Design review of a minibinder against the ribonuclease VapC

The target is VapC, a bacterial ribonuclease. The site is a mostly helical surface with a short loop at one edge, and the binder is an 88-residue miniprotein.

Target sequence: MIVLATNVISEMMRSEPHPAVLAWVAAQPRTTLYTTSINRAEILYGVAALPPGRRRDSFHTVVTAIFSEDFAGRVLPFGDAAAEHYARIVTTRRAAGTPIEGFDALIAATTVAEGFRIATRDVGGFAGCGLEVIDPWHAPAA

Starting binder sequence: SKRRRELKRLRERLKEIIRTSPEFKDYEIRVGDIKEDEEFFTLYVVHEGKRRKIEGIVEIAYAPEPIVRSFIKMLIKQRFAEGGEDEE

The site takes in target residues Met12 to Pro17, Leu22, Val25 and Arg30, along with much of the helical stretch from Arg54 to Phe71. All structures and outcomes here are predictions from a structural model, plausible but not checked by experiment. Each mutant is built on and compared with the reference, the best design up to that point, which is initially the starting binder.

The edit p.Phe40Trp is predicted to be very harmful. In the binder's second strand, Phe40 lies against target Arg54, but with tryptophan the model finds no reliable binding arrangement. The larger ring may not fit beside the arginine.

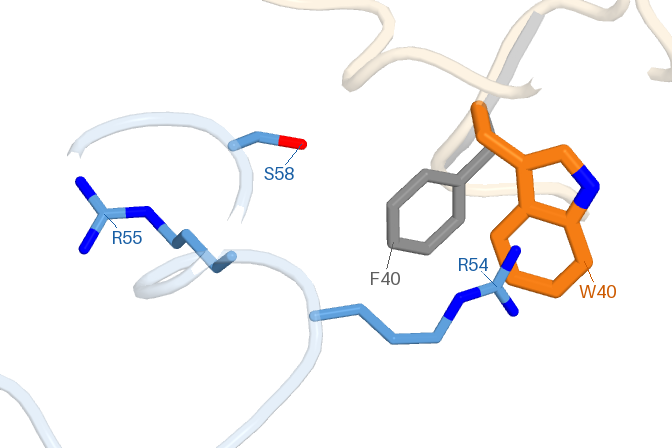
The edit p.Phe40Trp, overlaid on the reference pose near target Arg54, Arg55 and Ser58, with the old side chain gray, the new one orange and the target blue. In every panel, a dashed line is a polar contact in that particular model; a bond that most other predictions lack is treated as absent in the text.

The mutant p.Gly56Arg comes out far behind in the prediction. Gly56, in the binder's third strand, only grazes target Ser58, and arginine leaves the docking uncertain. The strand may need the close approach or backbone freedom that glycine allows.

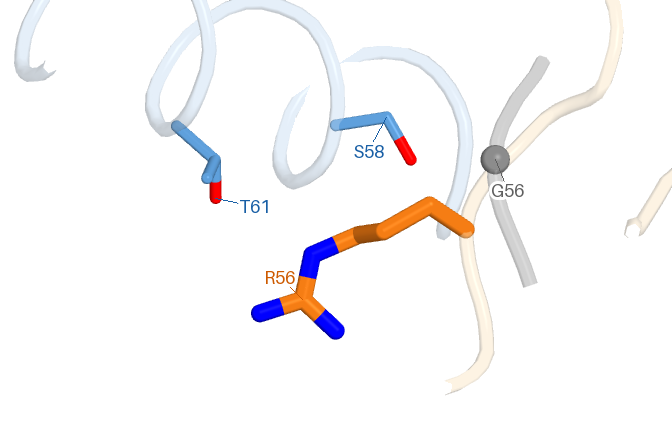
The edit p.Gly56Arg beside target Ser58 and Thr61.

With p.Glu59Asp, the design comes out ahead in the prediction and becomes the reference. In the binder's second helix, aspartate keeps glutamate's salt bridge to target Arg55 and its packing against target Phe59, and adds a hydrogen bond to target Ser15. The shorter side chain seems to place the charge where it serves both sides of the site. Nearby, binder Tyr62, Ile67 and Ser70 gain contact with target Glu16, Met12 and Glu69 respectively, while binder Ile60 and Pro64 give up some packing.

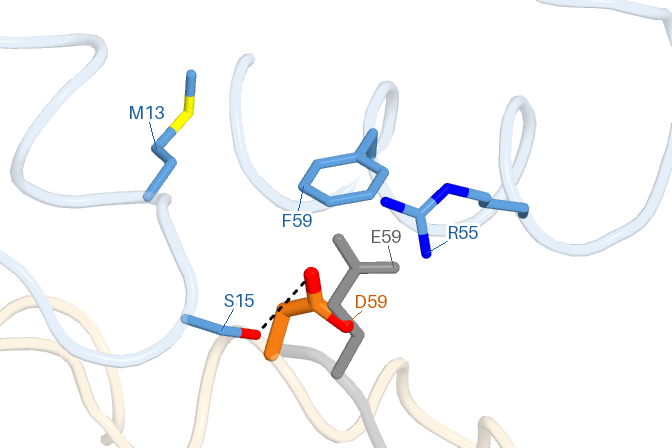
The edit p.Glu59Asp among target Met13, Ser15, Arg55 and Phe59.

The mutant p.Pro66Phe/p.Gln78Arg is predicted to stabilize the complex, and both edits are carried forward. Both sit in the binder's third helix. Proline lay against target Arg30, whereas phenylalanine also reaches target Val25 and Asp70. Arg78 keeps the glutamine's hydrogen bond to target Thr61, though binder Leu75 loses its packing there. The broader aromatic contact is a plausible cause, but this comparison cannot divide the credit.

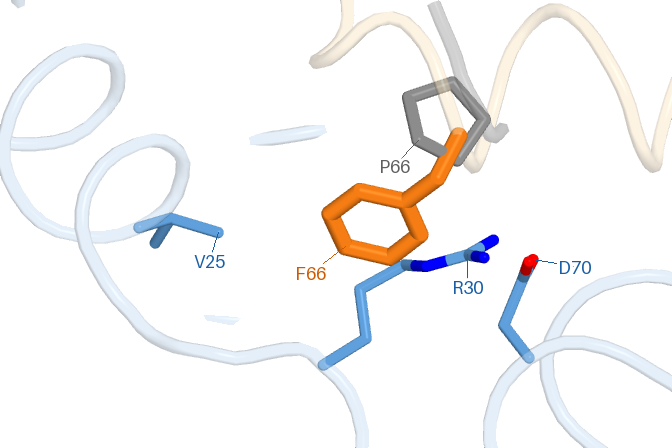
The edit p.Pro66Phe against target Val25, Arg30 and Asp70.

The edit p.Phe66Met is predicted to destabilize the complex greatly. Methionine loses target Val25 and only brushes target Arg30 and Asp70. Further away, binder Ile57 loses a backbone hydrogen bond to target Ser58, and binder Asp59 and Tyr62 lose some packing. A flexible hydrophobic chain is apparently no substitute for a broad, rigid ring here.

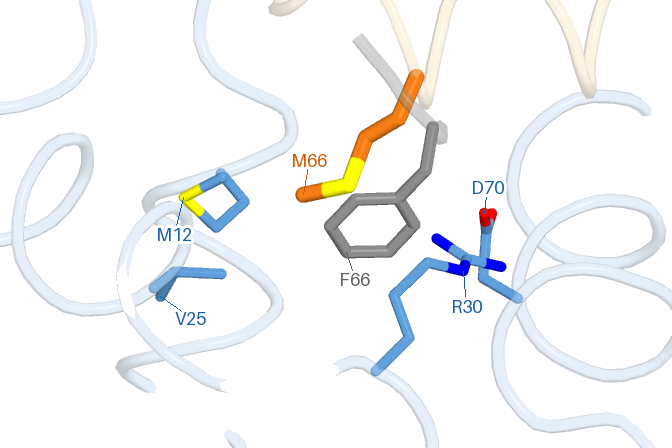
The edit p.Phe66Met near target Met12, Val25, Arg30 and Asp70.

For p.Tyr62Phe/p.Leu75Tyr, the prediction puts the mutant well behind, with no dependable pose. Tyr62, in the binder's second helix, covers target Ser15, Glu16 and Pro17, while Leu75, in the third, hardly reaches target Thr61. Removing a hydroxyl beside the polar loop could be costly, as could adding bulk at position 75, and the two effects cannot be separated.

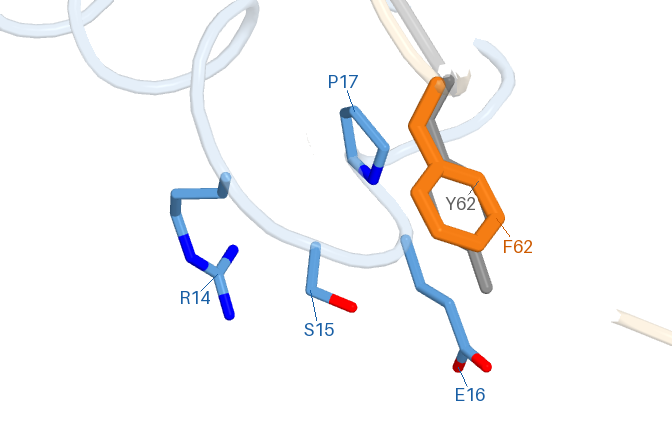
The edit p.Tyr62Phe, overlaid on the reference pose beside target Arg14, Ser15, Glu16 and Pro17.

The pair p.Phe40Trp/p.Ser70Tyr is predicted to be severely harmful, and the binder's placement becomes uncertain. Ser70, in the binder's third helix, rests against target Glu69 and hydrogen-bonds to target Asp70, a spot that tyrosine might crowd. However, tryptophan at binder position 40 already upsets the pose alone, so little can be concluded about the tyrosine.

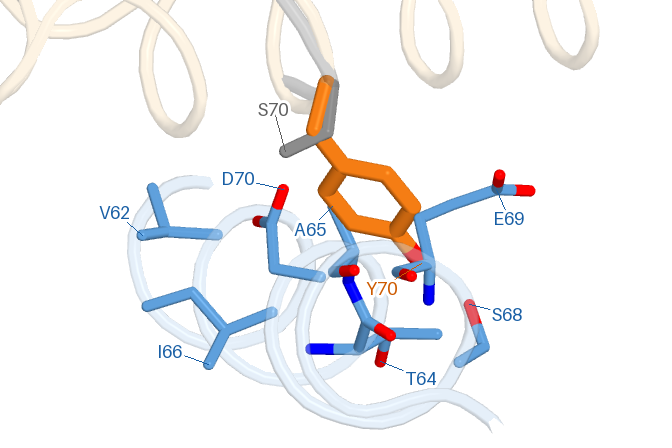
The edit p.Ser70Tyr, overlaid on the reference pose near target Ala65, Ile66, Glu69 and Asp70.

The mutant p.Ala63Gly/p.Phe66Pro falls far behind in the prediction. At binder loop position 63, glycine skims target Met12 much as alanine did. The restored proline loses target Val25 and scarcely meets target Arg30 and Asp70. Binder Glu39 and Phe40 pick up target Arg55, and binder Ile60 reaches target Met13, but binder Asp59, Tyr62 and Ile67 all lose packing. Loss of the ring fits the methionine result, although a more flexible loop may contribute too.

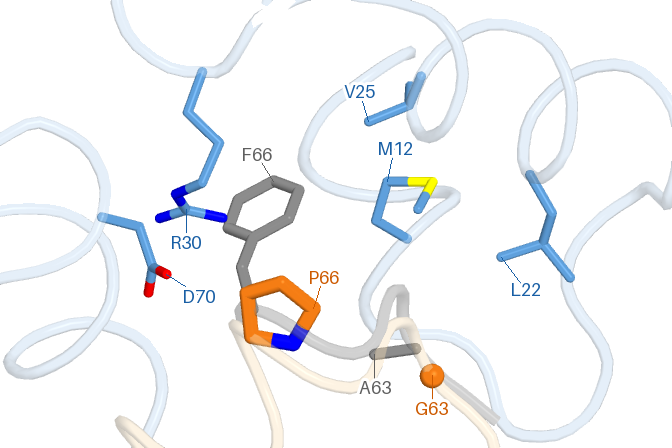
The edits p.Ala63Gly/p.Phe66Pro near target Met12, Leu22, Val25, Arg30 and Asp70.

The edit p.Ile67Phe is predicted to be helpful and joins the reference. From the binder's third helix, isoleucine contacted target Met12 and Ile66. Phenylalanine keeps these and extends to target Asp70 and Phe71, while binder Ser70 gains contact with target Ala65. The ring probably fills this largely hydrophobic recess more completely.

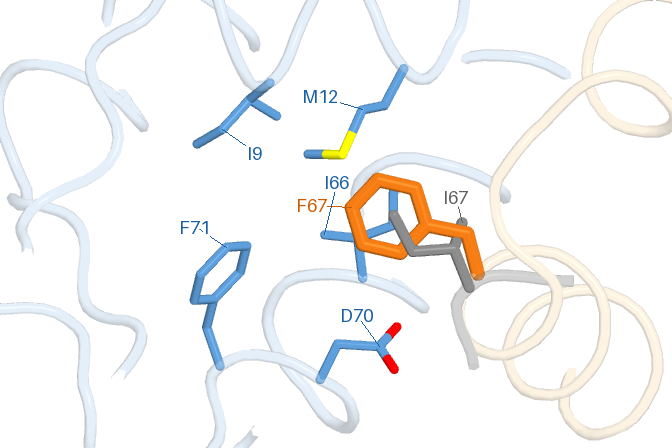
The edit p.Ile67Phe among target Ile9, Met12, Ile66, Asp70 and Phe71.

With p.Gly56Val/p.Val68Ile, the design comes out behind in the prediction. Valine at binder position 56 loses glycine's light touch on target Ser58, and neighboring Ile57 loses its backbone hydrogen bond to that serine. Position 68, in the binder's third helix, has no lasting target contact with either side chain.

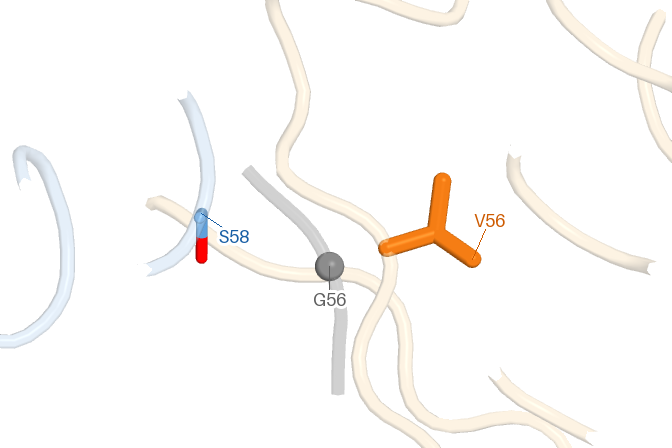
The edit p.Gly56Val from the double mutant, beside target Ser58.

On its own, p.Gly56Val is predicted to be very harmful. The same backbone hydrogen bond between binder Ile57 and target Ser58 disappears. Together with the arginine result, this suggests that a side chain at position 56 keeps the strand from settling against the target helix.

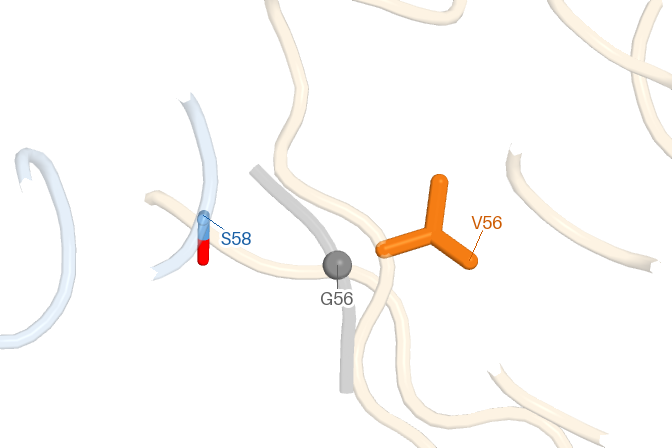
The single edit p.Gly56Val beside target Ser58.

On its own, p.Val68Ile is predicted to be harmless but brings no gain, so it is not kept. Neither residue makes steady contact with the target. This points to Val56 as the liability in the double mutant, though the contacts do not explain why the pair suffers less than Val56 alone.

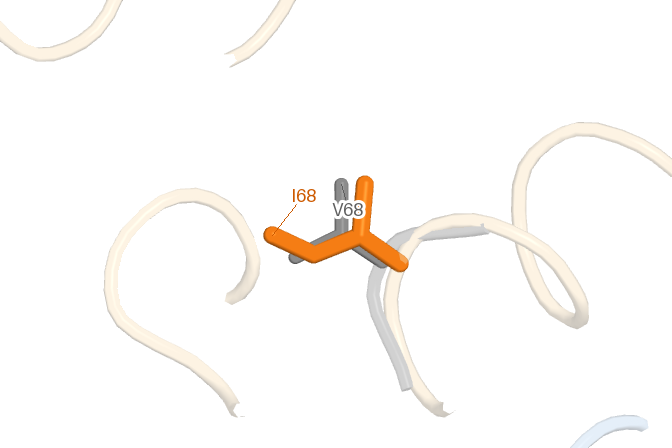
The edit p.Val68Ile, with no target residue close enough to be drawn.

The edit p.Ala63Ile is predicted to destabilize the complex severely. Alanine in this binder loop only just meets target Met12, and with isoleucine no convincing pose emerges. A light contact need not mean spare room, and the branched side chain may crowd the target or distort the loop.

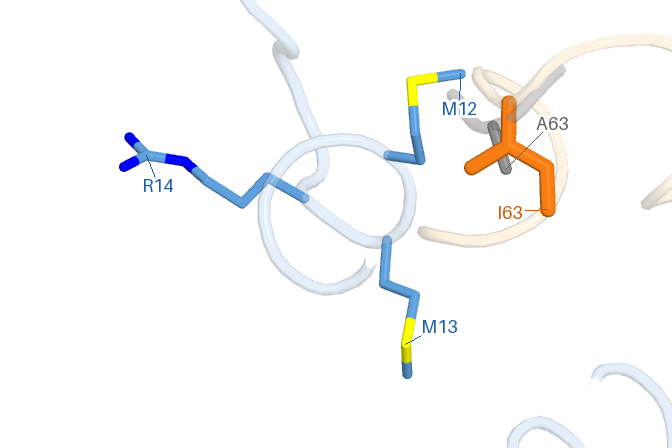
The edit p.Ala63Ile near target Met12, Met13 and Arg14.

The mutant p.Pro64Leu/p.Phe71Leu ends up far behind in the prediction, without a trustworthy docked structure. Binder Pro64, in the loop before the third helix, sits against target Met12 and Leu22, and binder Phe71, within that helix, covers target Thr61 and Val62. Leucine keeps both positions hydrophobic but gives up proline's backbone restraint and phenylalanine's flat face. Either loss could be responsible.

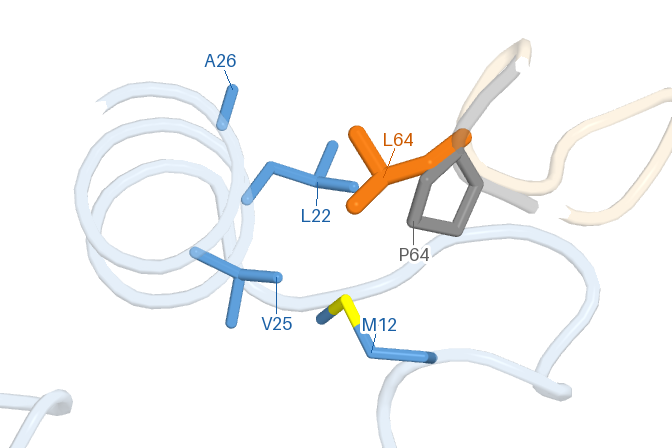
The edit p.Pro64Leu near target Met12, Leu22, Val25 and Ala26.

The edit p.Glu39Lys is predicted to do great harm. Glu39, in a binder loop, makes only glancing contact with target Arg55, and lysine makes no steady contact. The small contact change hardly explains the outcome, but charge acts at a distance, and lysine may be repelled by target Arg54 and Arg55.

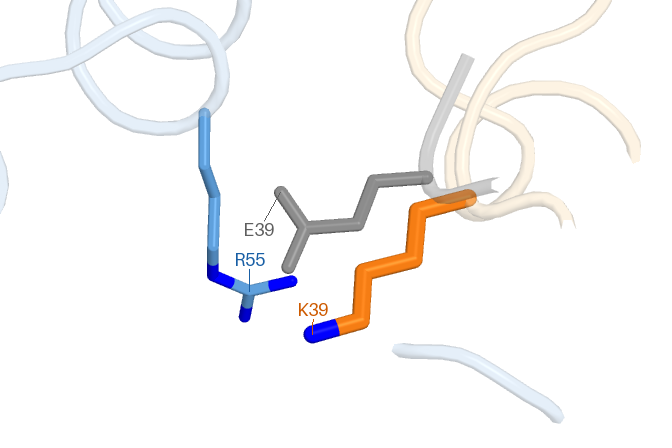
The edit p.Glu39Lys near target Arg55.

With p.Ile60Leu, the design comes out far behind in the prediction. Both isomers pack against target Val62 from the binder's second helix, so the contacts offer no explanation. Isoleucine's branching may matter to the local fit.

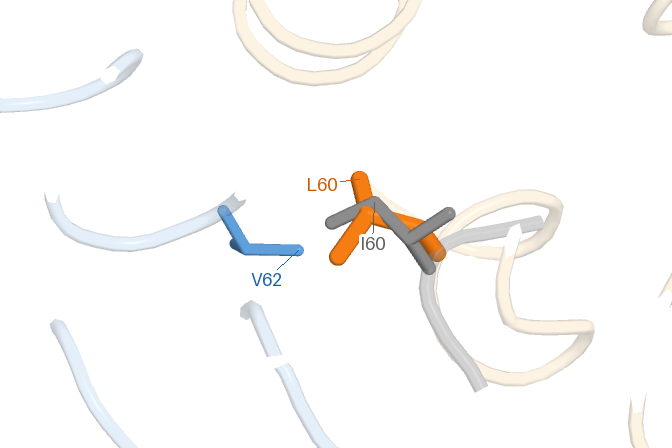
The edit p.Ile60Leu beside target Val62.

The best design overall is p.Glu59Asp/p.Pro66Phe/p.Ile67Phe/p.Gln78Arg. It comes out far ahead of the starting binder in the prediction, and its interface is modelled with confidence.

Final binder sequence: SKRRRELKRLRERLKEIIRTSPEFKDYEIRVGDIKEDEEFFTLYVVHEGKRRKIEGIVDIAYAPEFFVRSFIKMLIKRRFAEGGEDEE

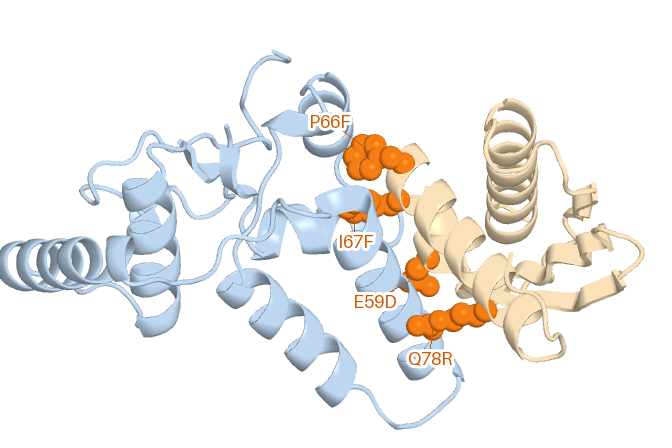
The final complex, with the target pale blue, the binder pale orange and the side chains that differ from the start shown as orange spheres.

For this target, the predictions favor aromatic rings at binder positions 66 and 67, the first across target Val25 and Arg30 and the second against target Met12, Ile66 and Phe71. They also favor a short acid at binder position 59, linking target Ser15 and Arg55. Binder Gly56 is best retained, apparently so that Ile57 can hydrogen-bond to target Ser58, as are binder Phe40 against target Arg54 and binder Ile60 against target Val62.

Binder Tyr62, Pro64, Ser70, Phe71 and Arg78 also carry the modelled interface, but were changed only in pairs, so their individual needs are less certain. Unedited support comes from binder Glu55 and Lys73, which form salt bridges to target Arg54 and Glu69 respectively, and from binder Met74 against target Thr61, Thr64 and Ala65. Like charges remain untested where binder Glu6 nears target Glu16 and binder Arg69 nears target Arg30. The predictions argue against added bulk at binder positions 40, 56 and 63, a positive charge at 39, and swapping one hydrophobic shape for another at 60 or 66.